Learning what a STAS/SEC14 domain wants from a small helical binder

The target is a STAS/SEC14 domain-containing protein from Cytophagales, and the sequence used here may be one domain of it: MHTLNNNRFTQIFYDPVEKLIKQTWKFNAHKNQLHFFGNLSEALDAMYTYNPQRLLIDFNNFTYSLDQDGRSWVINNFFTQLFPLTVDKIALVKSKDTTTQHSLELILDHSKLKDFNIHFFDQENQAYVWFKKKTNTPTHLSIESRLKAS
The binder is a minibinder of 92 residues, and it started out as: GGKLSPEEVRAKAKRLGELLREMADAYDSDAERKARAKEEYLALAEEIIENSPREIGRIRPHMPVVEEVLKNGDDPEAAKEVLREMAERIAR

The two are predicted to dock like this:
Amino acid sequence: MHTLNNNRFTQIFYDPVEKLIKQTWKFNAHKNQLHFFGNLSEALDAMYTYNPQRLLIDFNNFTYSLDQDGRSWVINNFFTQLFPLTVDKIALVKSKDTTTQHSLELILDHSKLKDFNIHFFDQENQAYVWFKKKTNTPTHLSIESRLKAS
Amino acid sequence: GGKLSPEEVRAKAKRLGELLREMADAYDSDAERKARAKEEYLALAEEIIENSPREIGRIRPHMPVVEEVLKNGDDPEAAKEVLREMAERIAR
Repeated sequence: MHTLNNNRFTQIFYDPVEKLIKQTWKFNAHKNQLHFFGNLSEALDAMYTYNPQRLLIDFNNFTYSLDQDGRSWVINNFFTQLFPLTVDKIALVKSKDTTTQHSLELILDHSKLKDFNIHFFDQENQAYVWFKKKTNTPTHLSIESRLKAS
Repeated sequence: GGKLSPEEVRAKAKRLGELLREMADAYDSDAERKARAKEEYLALAEEIIENSPREIGRIRPHMPVVEEVLKNGDDPEAAKEVLREMAERIAR
């Protein structure tokens, strides 16, 4: 596992064995929307550089509630930009802040993202279990096979 | 055009970083200088992407951030910090 970026806002890791990019947001690091966009673009940079099969973004300590314009920016400049890449499972660990988590959930309800395999989890370990289900399946299954809901 | 050599890519990436720093330095003091640096940044970024597609990953994700930073002036100090952090990373 390789550290790609580590600043006061986030850490970004690459795991070449699991073909995973993981971004973890830090507590008390979020001043405003521009810092969020800048650091989210670093995660997209990593996605293009390594073209992994898995993405995990840990929002547990992320406490910034996005408005409609901010959500639109994230949809258009982050999530839809993943479409040409090989990532097939995107795990988001929920924010502890309920207002922030609600704003993140509004992003995933958007029609542009309905065909993406993106899911929220309460804890990171649940995401890792979900990532491995496809690897352990002995028969041919669709990429949108049954997902663990918690 | 053809591919850019690794030396040409390094020089152009260094220039992208210089333009980001210029946008930050001129951010709240020189609107014309800031606008020219933005225009030159976007033109150079497109040139690199067109002539060296393997560089897409370190350039394209950041272009919308530059546009957003320059569009929204509500927090000039955050904008300048974001531009300077981008400049430091783009030359790697």
Every structure described below is a prediction, and every change in binding is a computer model's judgment of those predicted interfaces, not a laboratory measurement.

The first variant combined Asp25Glu/Pro64Ala/Glu68Gln, and its affinity for the target was estimated to be lower than that of the baseline, here the starting design. Position 25, on the binder's first helix, had no steady target contact before or after. On the third helix, Ala64 still touched the target's Trp73 and Asn77, as Pro64 had, and Gln68 kept Glu68's contacts with Phe37 and Trp73. Alanine is smaller than proline, so it may have filled its place less well, but the three edits can't be separated. The starting design stayed the baseline.

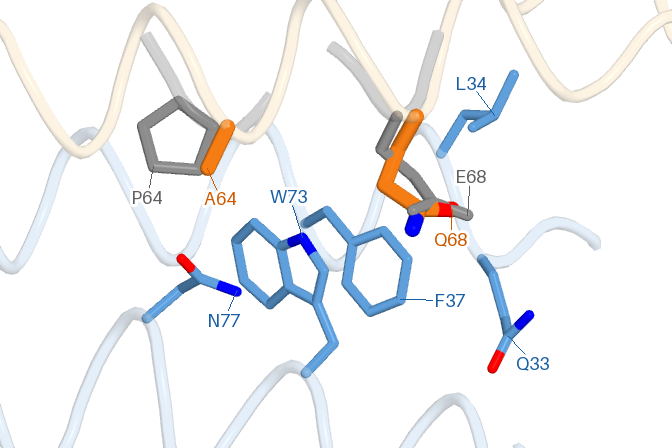
Close-up of Glu68Gln and Pro64Ala, with the old side chains in gray, the new ones in orange and the target's Gln33, Leu34, Phe37, Trp73 and Asn77 in blue. These views use one predicted model apiece and draw its polar contacts as dashes; the description keeps to bonds found in a majority of the models.

The second variant carried Val65Ala/Glu81Asp. Relative to the baseline, these edits were predicted to make the binder a far poorer one. Val65, on the third helix, had rested against the target's Gly38 and Trp73, while Ala65 reached only Trp73. On the fourth helix, Asp81 held on to Glu81's salt bridge with the target's Arg8 and gained a hydrogen bond to His35. The likelier weak point is therefore Ala65, whose smaller side chain covers less of the target, though the pair was only tested together.

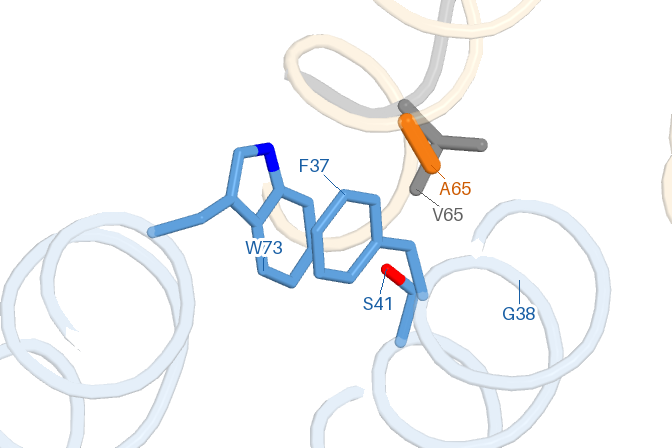
Close-up of Val65Ala beside the target's Phe37, Gly38, Ser41 and Trp73.

Next came Arg58Ser/Pro61Glu/Glu81Trp, which against the target made for a much worse binder, according to the model. In the baseline, Pro61 sat against the target's Leu44 and Asp45, Arg58 only grazed Asp45, and Glu81 paired with Arg8. The model could not settle the variant on the target with any confidence, so there are no new contacts to compare. One plausible problem is Glu61, which would bring a negative charge towards the negative Asp45.

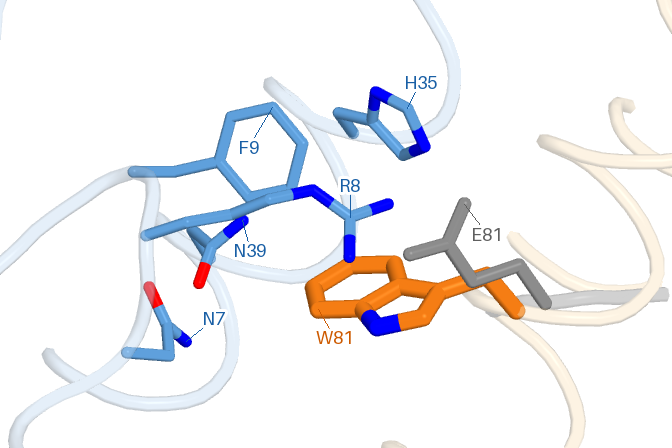
Close-up of Glu81Trp beside the target's Asn7, Arg8, Phe9, His35 and Asn39.

The binder with His62Tyr/Ala79Tyr should bind the target about as avidly as the baseline, by the model's estimate. His62, on the third helix, had hydrogen bonds to the target's Ser41 and Asp45 and also lay against Glu42. Tyr62 kept the contacts with all three residues and the hydrogen bond to Asp45, but not the one to Ser41. On the fourth helix, Tyr79 settled against the target's Leu34, which Ala79 had only grazed. Tyrosine, like histidine, is aromatic and can hydrogen-bond, which may be why the swap at 62 was tolerated. The baseline was left unchanged.

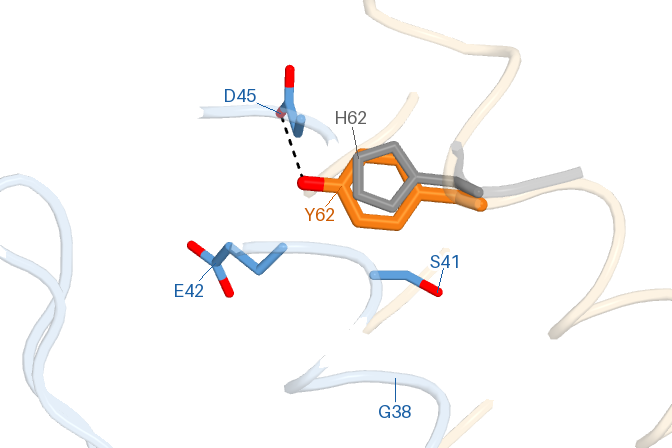
Close-up of His62Tyr beside the target's Gly38, Ser41, Glu42 and Asp45.

Introduced into this binder, Pro64Tyr/Asp75Ser was predicted to be a severe setback for binding. Pro64 had been in contact with the target's Trp73 and Asn77, and Asp75, in the loop before the fourth helix, had a hydrogen bond to Asn32. With both residues changed, the prediction gave no dependable placement on the target. Tyrosine is much bulkier than proline and may not fit beside Trp73, but the contribution of Ser75 remains unknown.

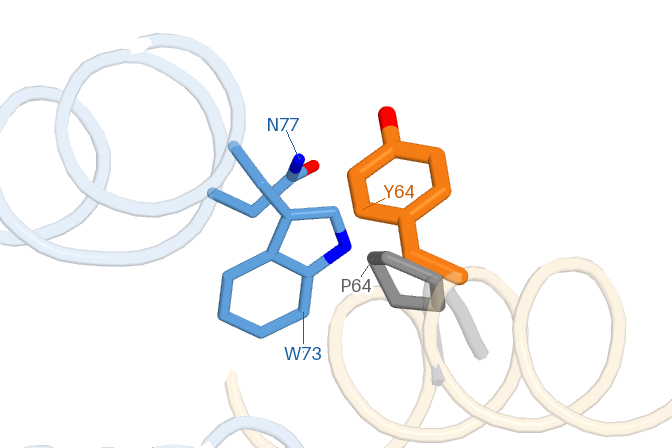
Close-up of Pro64Tyr beside the target's Trp73 and Asn77.

The variant with Ala79Gly/Glu81Lys was modelled as engaging the target less strongly than the baseline did. Gly79 grazed the target's Leu34 much as Ala79 had. The change at 81 was more telling: Glu81 had formed a salt bridge with the target's Arg8 and lain against His35, whereas Lys81 placed a second positive charge near Arg8. Repulsion between the two is a reasonable explanation for the loss.

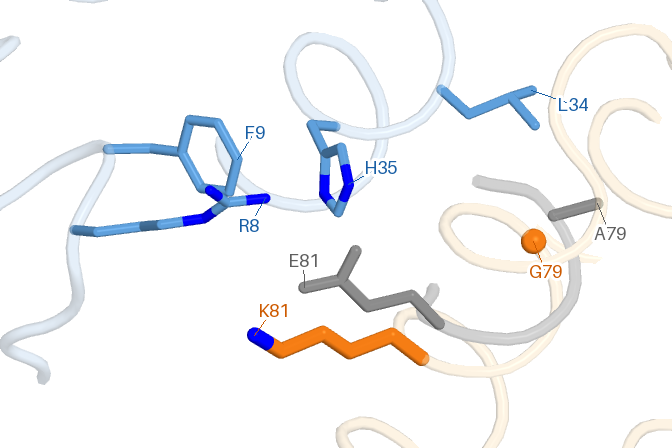
Close-up of Glu81Lys and Ala79Gly beside the target's Arg8, Phe9, Leu34 and His35.

For Met23Ile/Arg60Lys, the estimated affinity for the target was higher than the baseline's, so this variant became the new baseline. The contacts do little to explain it. Position 23, on the first helix, had no steady target contact with either residue, and Lys60, on the third helix, only brushed the target's Tyr48 and Gln81. Elsewhere, the binder's Pro61 gained contact with Tyr48, Val65 with Phe37 and Glu68 with Leu34, while Glu68 lost its contact with Trp73 and His62 its contact with Glu42.

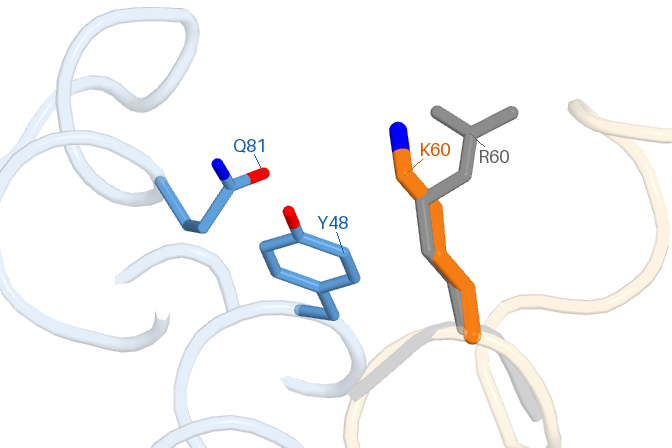
Close-up of Arg60Lys beside the target's Tyr48 and Gln81.

Arg58Asn/Gly73Leu/Ala78Gln was tried on that new baseline, and relative to it the binder was predicted to be much poorer. Arg58 now had a salt bridge with the target's Asp45, and Asn58 barely reached that residue. Leu73, in the loop, made no steady contact. On the fourth helix, Gln78 gained a hydrogen bond to the target's Asn32, which Ala78 had already been touching. Asparagine has no charge to offer Asp45, a likely part of the loss, although three edits were made at once.

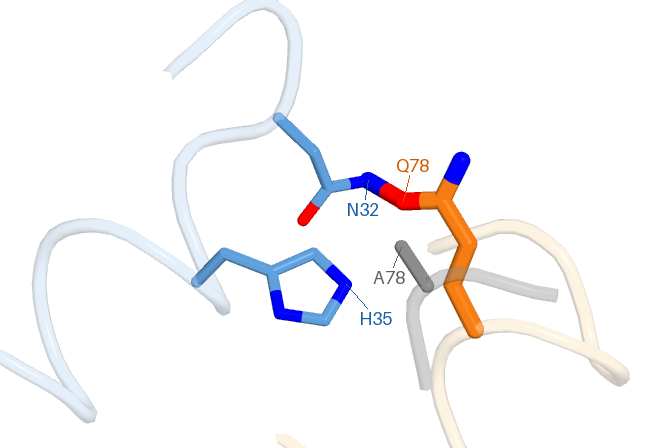
Close-up of Ala78Gln beside the target's Asn32 and His35.

Against the target, Val65Leu/Met86Gly made for a far worse binder in the model's view. Leu65 kept Val65's contacts with the target's Phe37 and Gly38 but lost the one with Trp73. Met86, on the fourth helix, had touched Gly38, and Gly86 touched nothing steadily. Leucine is larger than valine, and this site may have little room for the extra bulk. The earlier alanine variant suggests that too small a side chain is no help either.

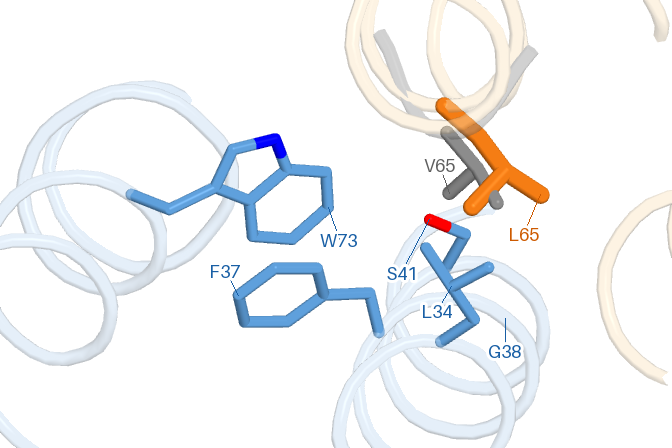
Close-up of Val65Leu beside the target's Leu34, Phe37, Gly38, Ser41 and Trp73.

The binder with Pro61Gln/Glu68Asp/Asp75His should bind the target far less avidly than the baseline, the model suggested. Pro61 had been against the target's Leu44, Asp45 and Tyr48, Glu68 against Leu34 and Phe37, and Asp75 in a hydrogen bond with Asn32. None of these could be traced in the variant, because its predicted position on the target was unreliable. Gln61 would put a polar side chain where a nonpolar one had met Leu44 and Tyr48, which may have hurt, but any of the three edits could be responsible.

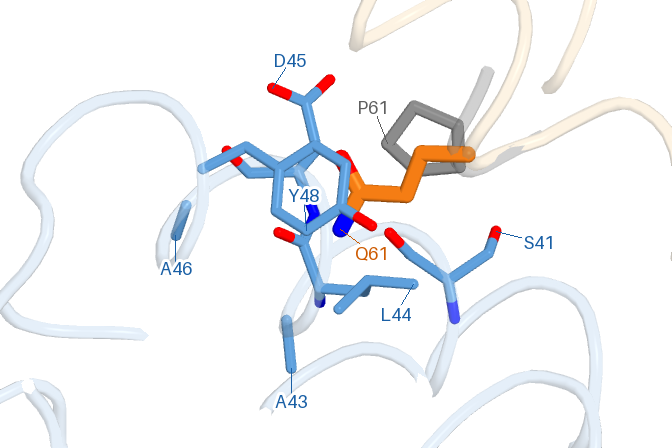
Close-up of Pro61Gln, with the variant laid onto the earlier design's pose, beside the target's Ser41, Ala43, Leu44, Asp45, Ala46 and Tyr48.

Introduced into this binder, Val69Ile/Arg92His was a setback for binding, again as predicted. Ile69, on the third helix, touched the target's Leu34 just as Val69 had. At the tail end of the binder, Arg92 had formed salt bridges with the target's Glu42 and Asp45, and His92 made no steady contact. Losing that positive charge beside two acidic residues probably mattered, though isoleucine's share is untested.

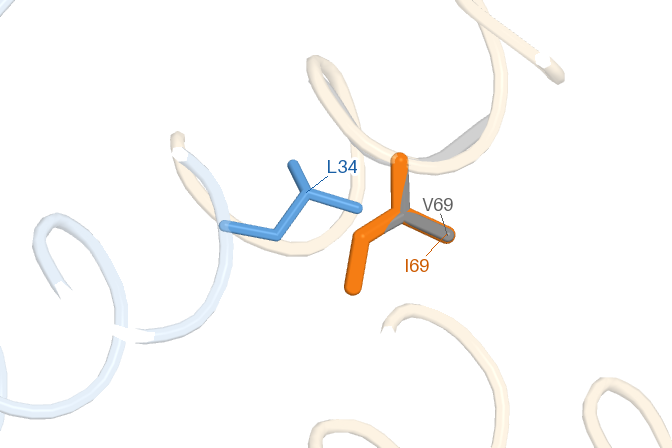
Close-up of Val69Ile beside the target's Leu34.

With Glu68Asp/Glu81Pro/Arg89Leu, the variant was modelled as engaging the target far less strongly than the baseline did. Arg89, on the fourth helix, had been a busy residue, with a salt bridge to the target's Glu42 and hydrogen bonds to Ser41 and the backbone of Gly38. Glu81 had been paired with Arg8. No trustworthy pose came out for the variant, so the new contacts are unknown. Leucine carries no charge and cannot replace the Arg89 salt bridge, which may account for some of the damage.

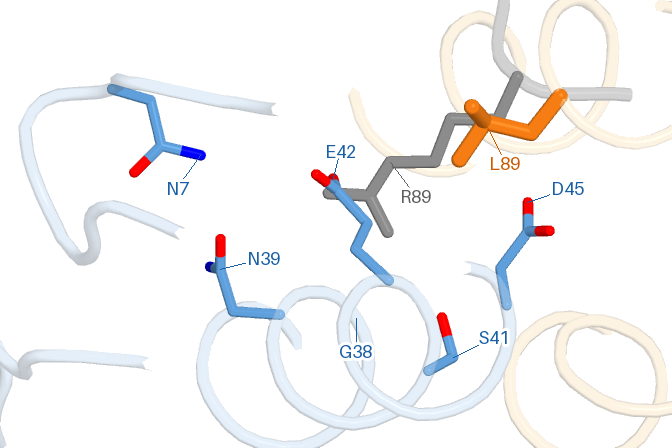
Close-up of Arg89Leu beside the target's Asn7, Gly38, Asn39, Ser41, Glu42 and Asp45.

The variant with Arg58Phe/Pro64Asn had an estimated affinity for the target far below that of the baseline. Phe58 barely met the target's Asp45, where Arg58 had held a salt bridge, and Asn64 only grazed Trp73 and Asn77, which Pro64 had touched firmly. An uncharged phenylalanine cannot pair with Asp45, so a lost charge contact is one likely cause, alongside the weaker contact at 64.

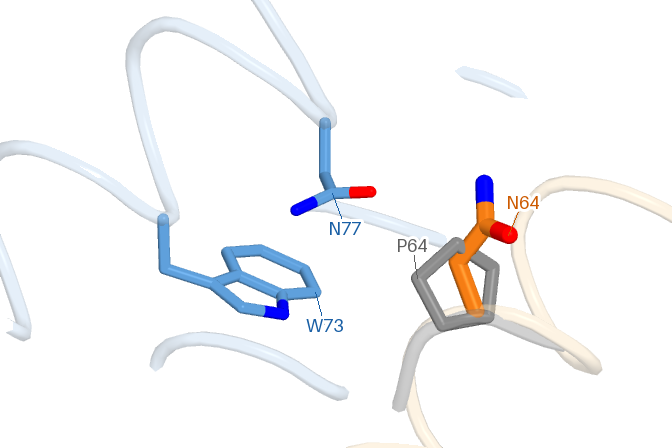
Close-up of Pro64Asn beside the target's Trp73 and Asn77.

Relative to the baseline, Pro61Ala/Ala78Val/Met86Gln was predicted to make a better binder, and it became the new baseline. Ala61 kept all of Pro61's contacts with the target's Leu44, Asp45 and Tyr48. Val78 touched Leu34 and His35 as well as Asn32, the only one of the three that Ala78 had reached. Gln86 gave up Met86's contact with Gly38 for a hydrogen bond to Ser41. Valine's larger nonpolar side chain may have helped, but the edits arrived together. The gain came even though Asp75 lost its hydrogen bond to Asn32.

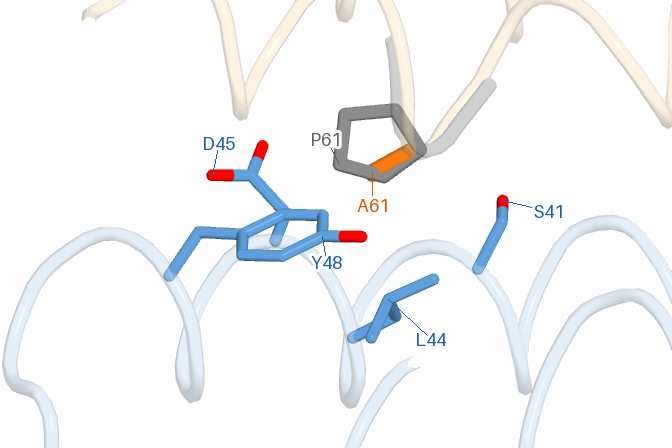
Close-up of Pro61Ala beside the target's Ser41, Leu44, Asp45 and Tyr48.

Leu20Val/Glu88Asp came next, and against the target it made for an essentially unchanged binder, the model estimated. Neither position, one on the first helix and one on the fourth, had a steady target contact before or after. Both swaps also kept the general character of the side chain, so a small effect is no surprise. The baseline stayed in place.

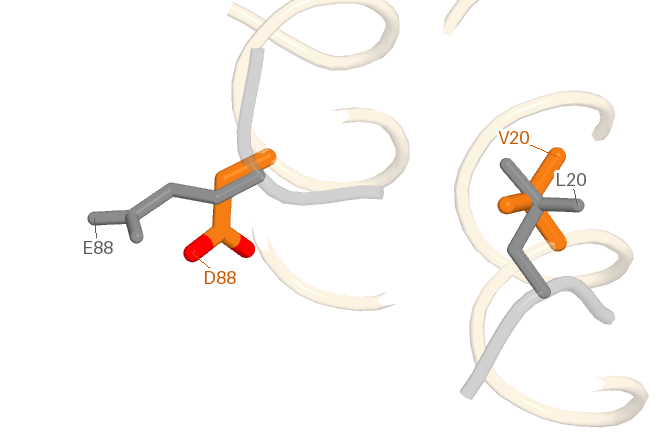
Close-up of Leu20Val and Glu88Asp, with no target residue close enough to be drawn.

The binder with Arg58Lys/Glu68Tyr/Arg89His should bind the target much less avidly than the baseline, according to the prediction. Lys58 barely touched the target's Asp45, losing the salt bridge. Tyr68 kept Glu68's contacts with Leu34, Phe37 and Trp73 and added hydrogen bonds to Gln33 and Asp69. His89 still had a hydrogen bond to Glu42, but not Arg89's salt bridge with it, nor its hydrogen bonds to Asn39 and the backbone of Gly38. The weakened charge pairing at 58 and 89 may have outweighed what Tyr68 added.

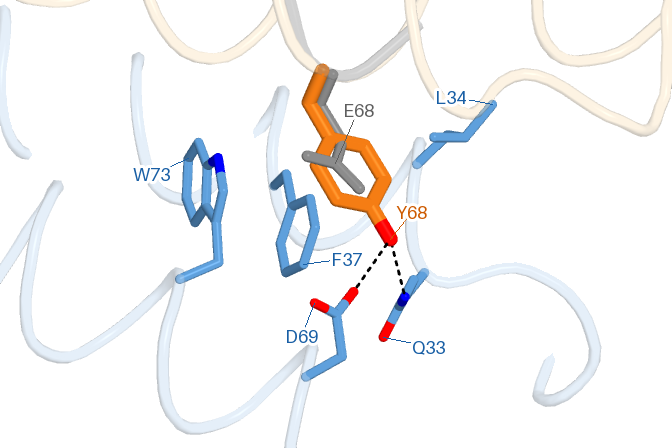
Close-up of Glu68Tyr beside the target's Gln33, Leu34, Phe37, Asp69 and Trp73.

Introduced into this binder, Arg58Tyr/Ala61Met was computed to be a large setback for binding. Tyr58 had no steady contact with the target, so the salt bridge to Asp45 was gone. Met61 kept Ala61's contacts with Leu44, Asp45 and Tyr48, and its backbone gained a hydrogen bond to Ser41. Meanwhile the neighboring His62 lost its contacts with Ser41 and Glu42. The missing charge at 58 is a likely cause, but methionine's bulk could also have played a part.

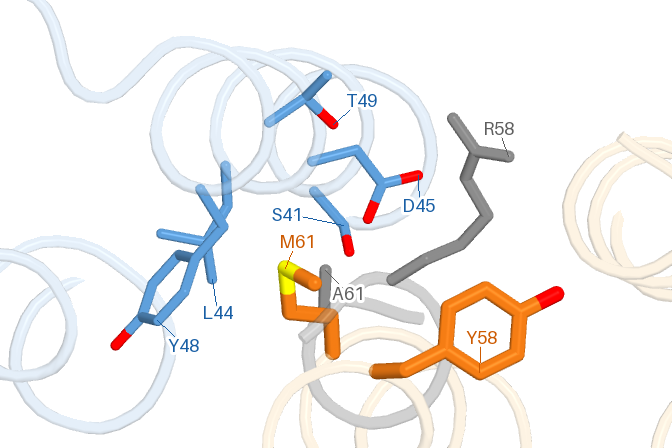
Close-up of Ala61Met and Arg58Tyr beside the target's Ser41, Leu44, Asp45, Tyr48 and Thr49.

The last variant, Gly73Asn/Glu85Leu, was modelled as engaging the target about as strongly as the baseline did. Asn73, in the loop, made no steady contact where Gly73 had only grazed the target's Leu34. Leu85, on the fourth helix, brushed His35, while Glu85 had brushed both His35 and Phe9. Both positions lie at the fringe of the interface, which fits the small effect. The baseline was kept.

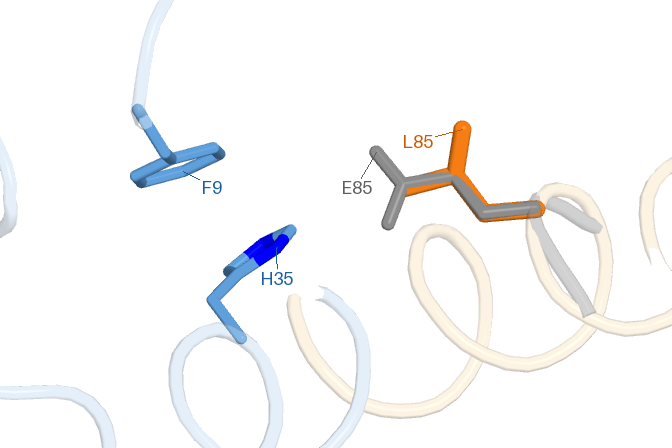
Close-up of Glu85Leu beside the target's Phe9 and His35.

The best design overall was therefore the one carrying Met23Ile, Arg60Lys, Pro61Ala, Ala78Val and Met86Gln, and it was predicted to bind far better than the starting design: GGKLSPEEVRAKAKRLGELLREIADAYDSDAERKARAKEEYLALAEEIIENSPREIGRIKAHMPVVEEVLKNGDDPEVAKEVLREQAERIAR

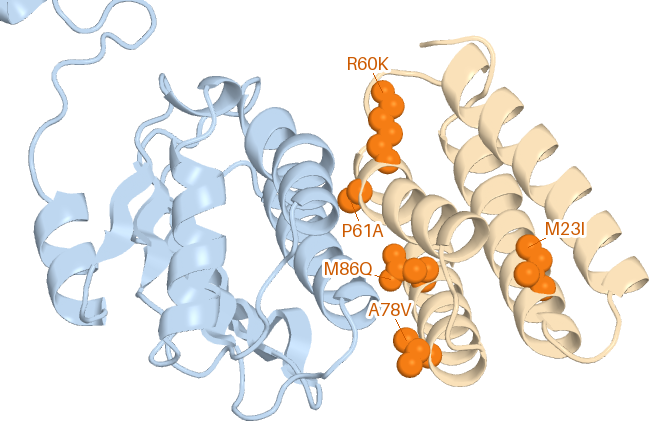
The whole final complex, with the target in pale blue, the binder in pale orange and the side chains that differ from the start as orange spheres.

What this target wants, as far as the predictions favor anything, is a binder with two helices that do different jobs. The third helix needs a compact, largely nonpolar face. Alanine or proline at 61 suits Leu44, Asp45 and Tyr48, while glutamate, glutamine and methionine there all appeared in much weaker variants. Proline at 64 and valine at 65 suit the area around Trp73, where every replacement tried came with a loss. Position 62 accepts histidine or tyrosine beside Ser41, Glu42 and Asp45.

Around that face, charge matters. The predictions favor arginine at 58, 89 and 92, facing the acidic Glu42 and Asp45, and even lysine at 58 appeared in a much weaker variant. They favor glutamate at 81, opposite Arg8, where a positive charge should be avoided. Glutamate at 68 is also worth keeping, though its replacements were never tested alone. On the fourth helix, valine at 78 and glutamine at 86 came with a gain, but only together and alongside alanine at 61. Positions 20, 73, 85 and 88 look more forgiving, although leucine at 73 was part of a much weaker variant.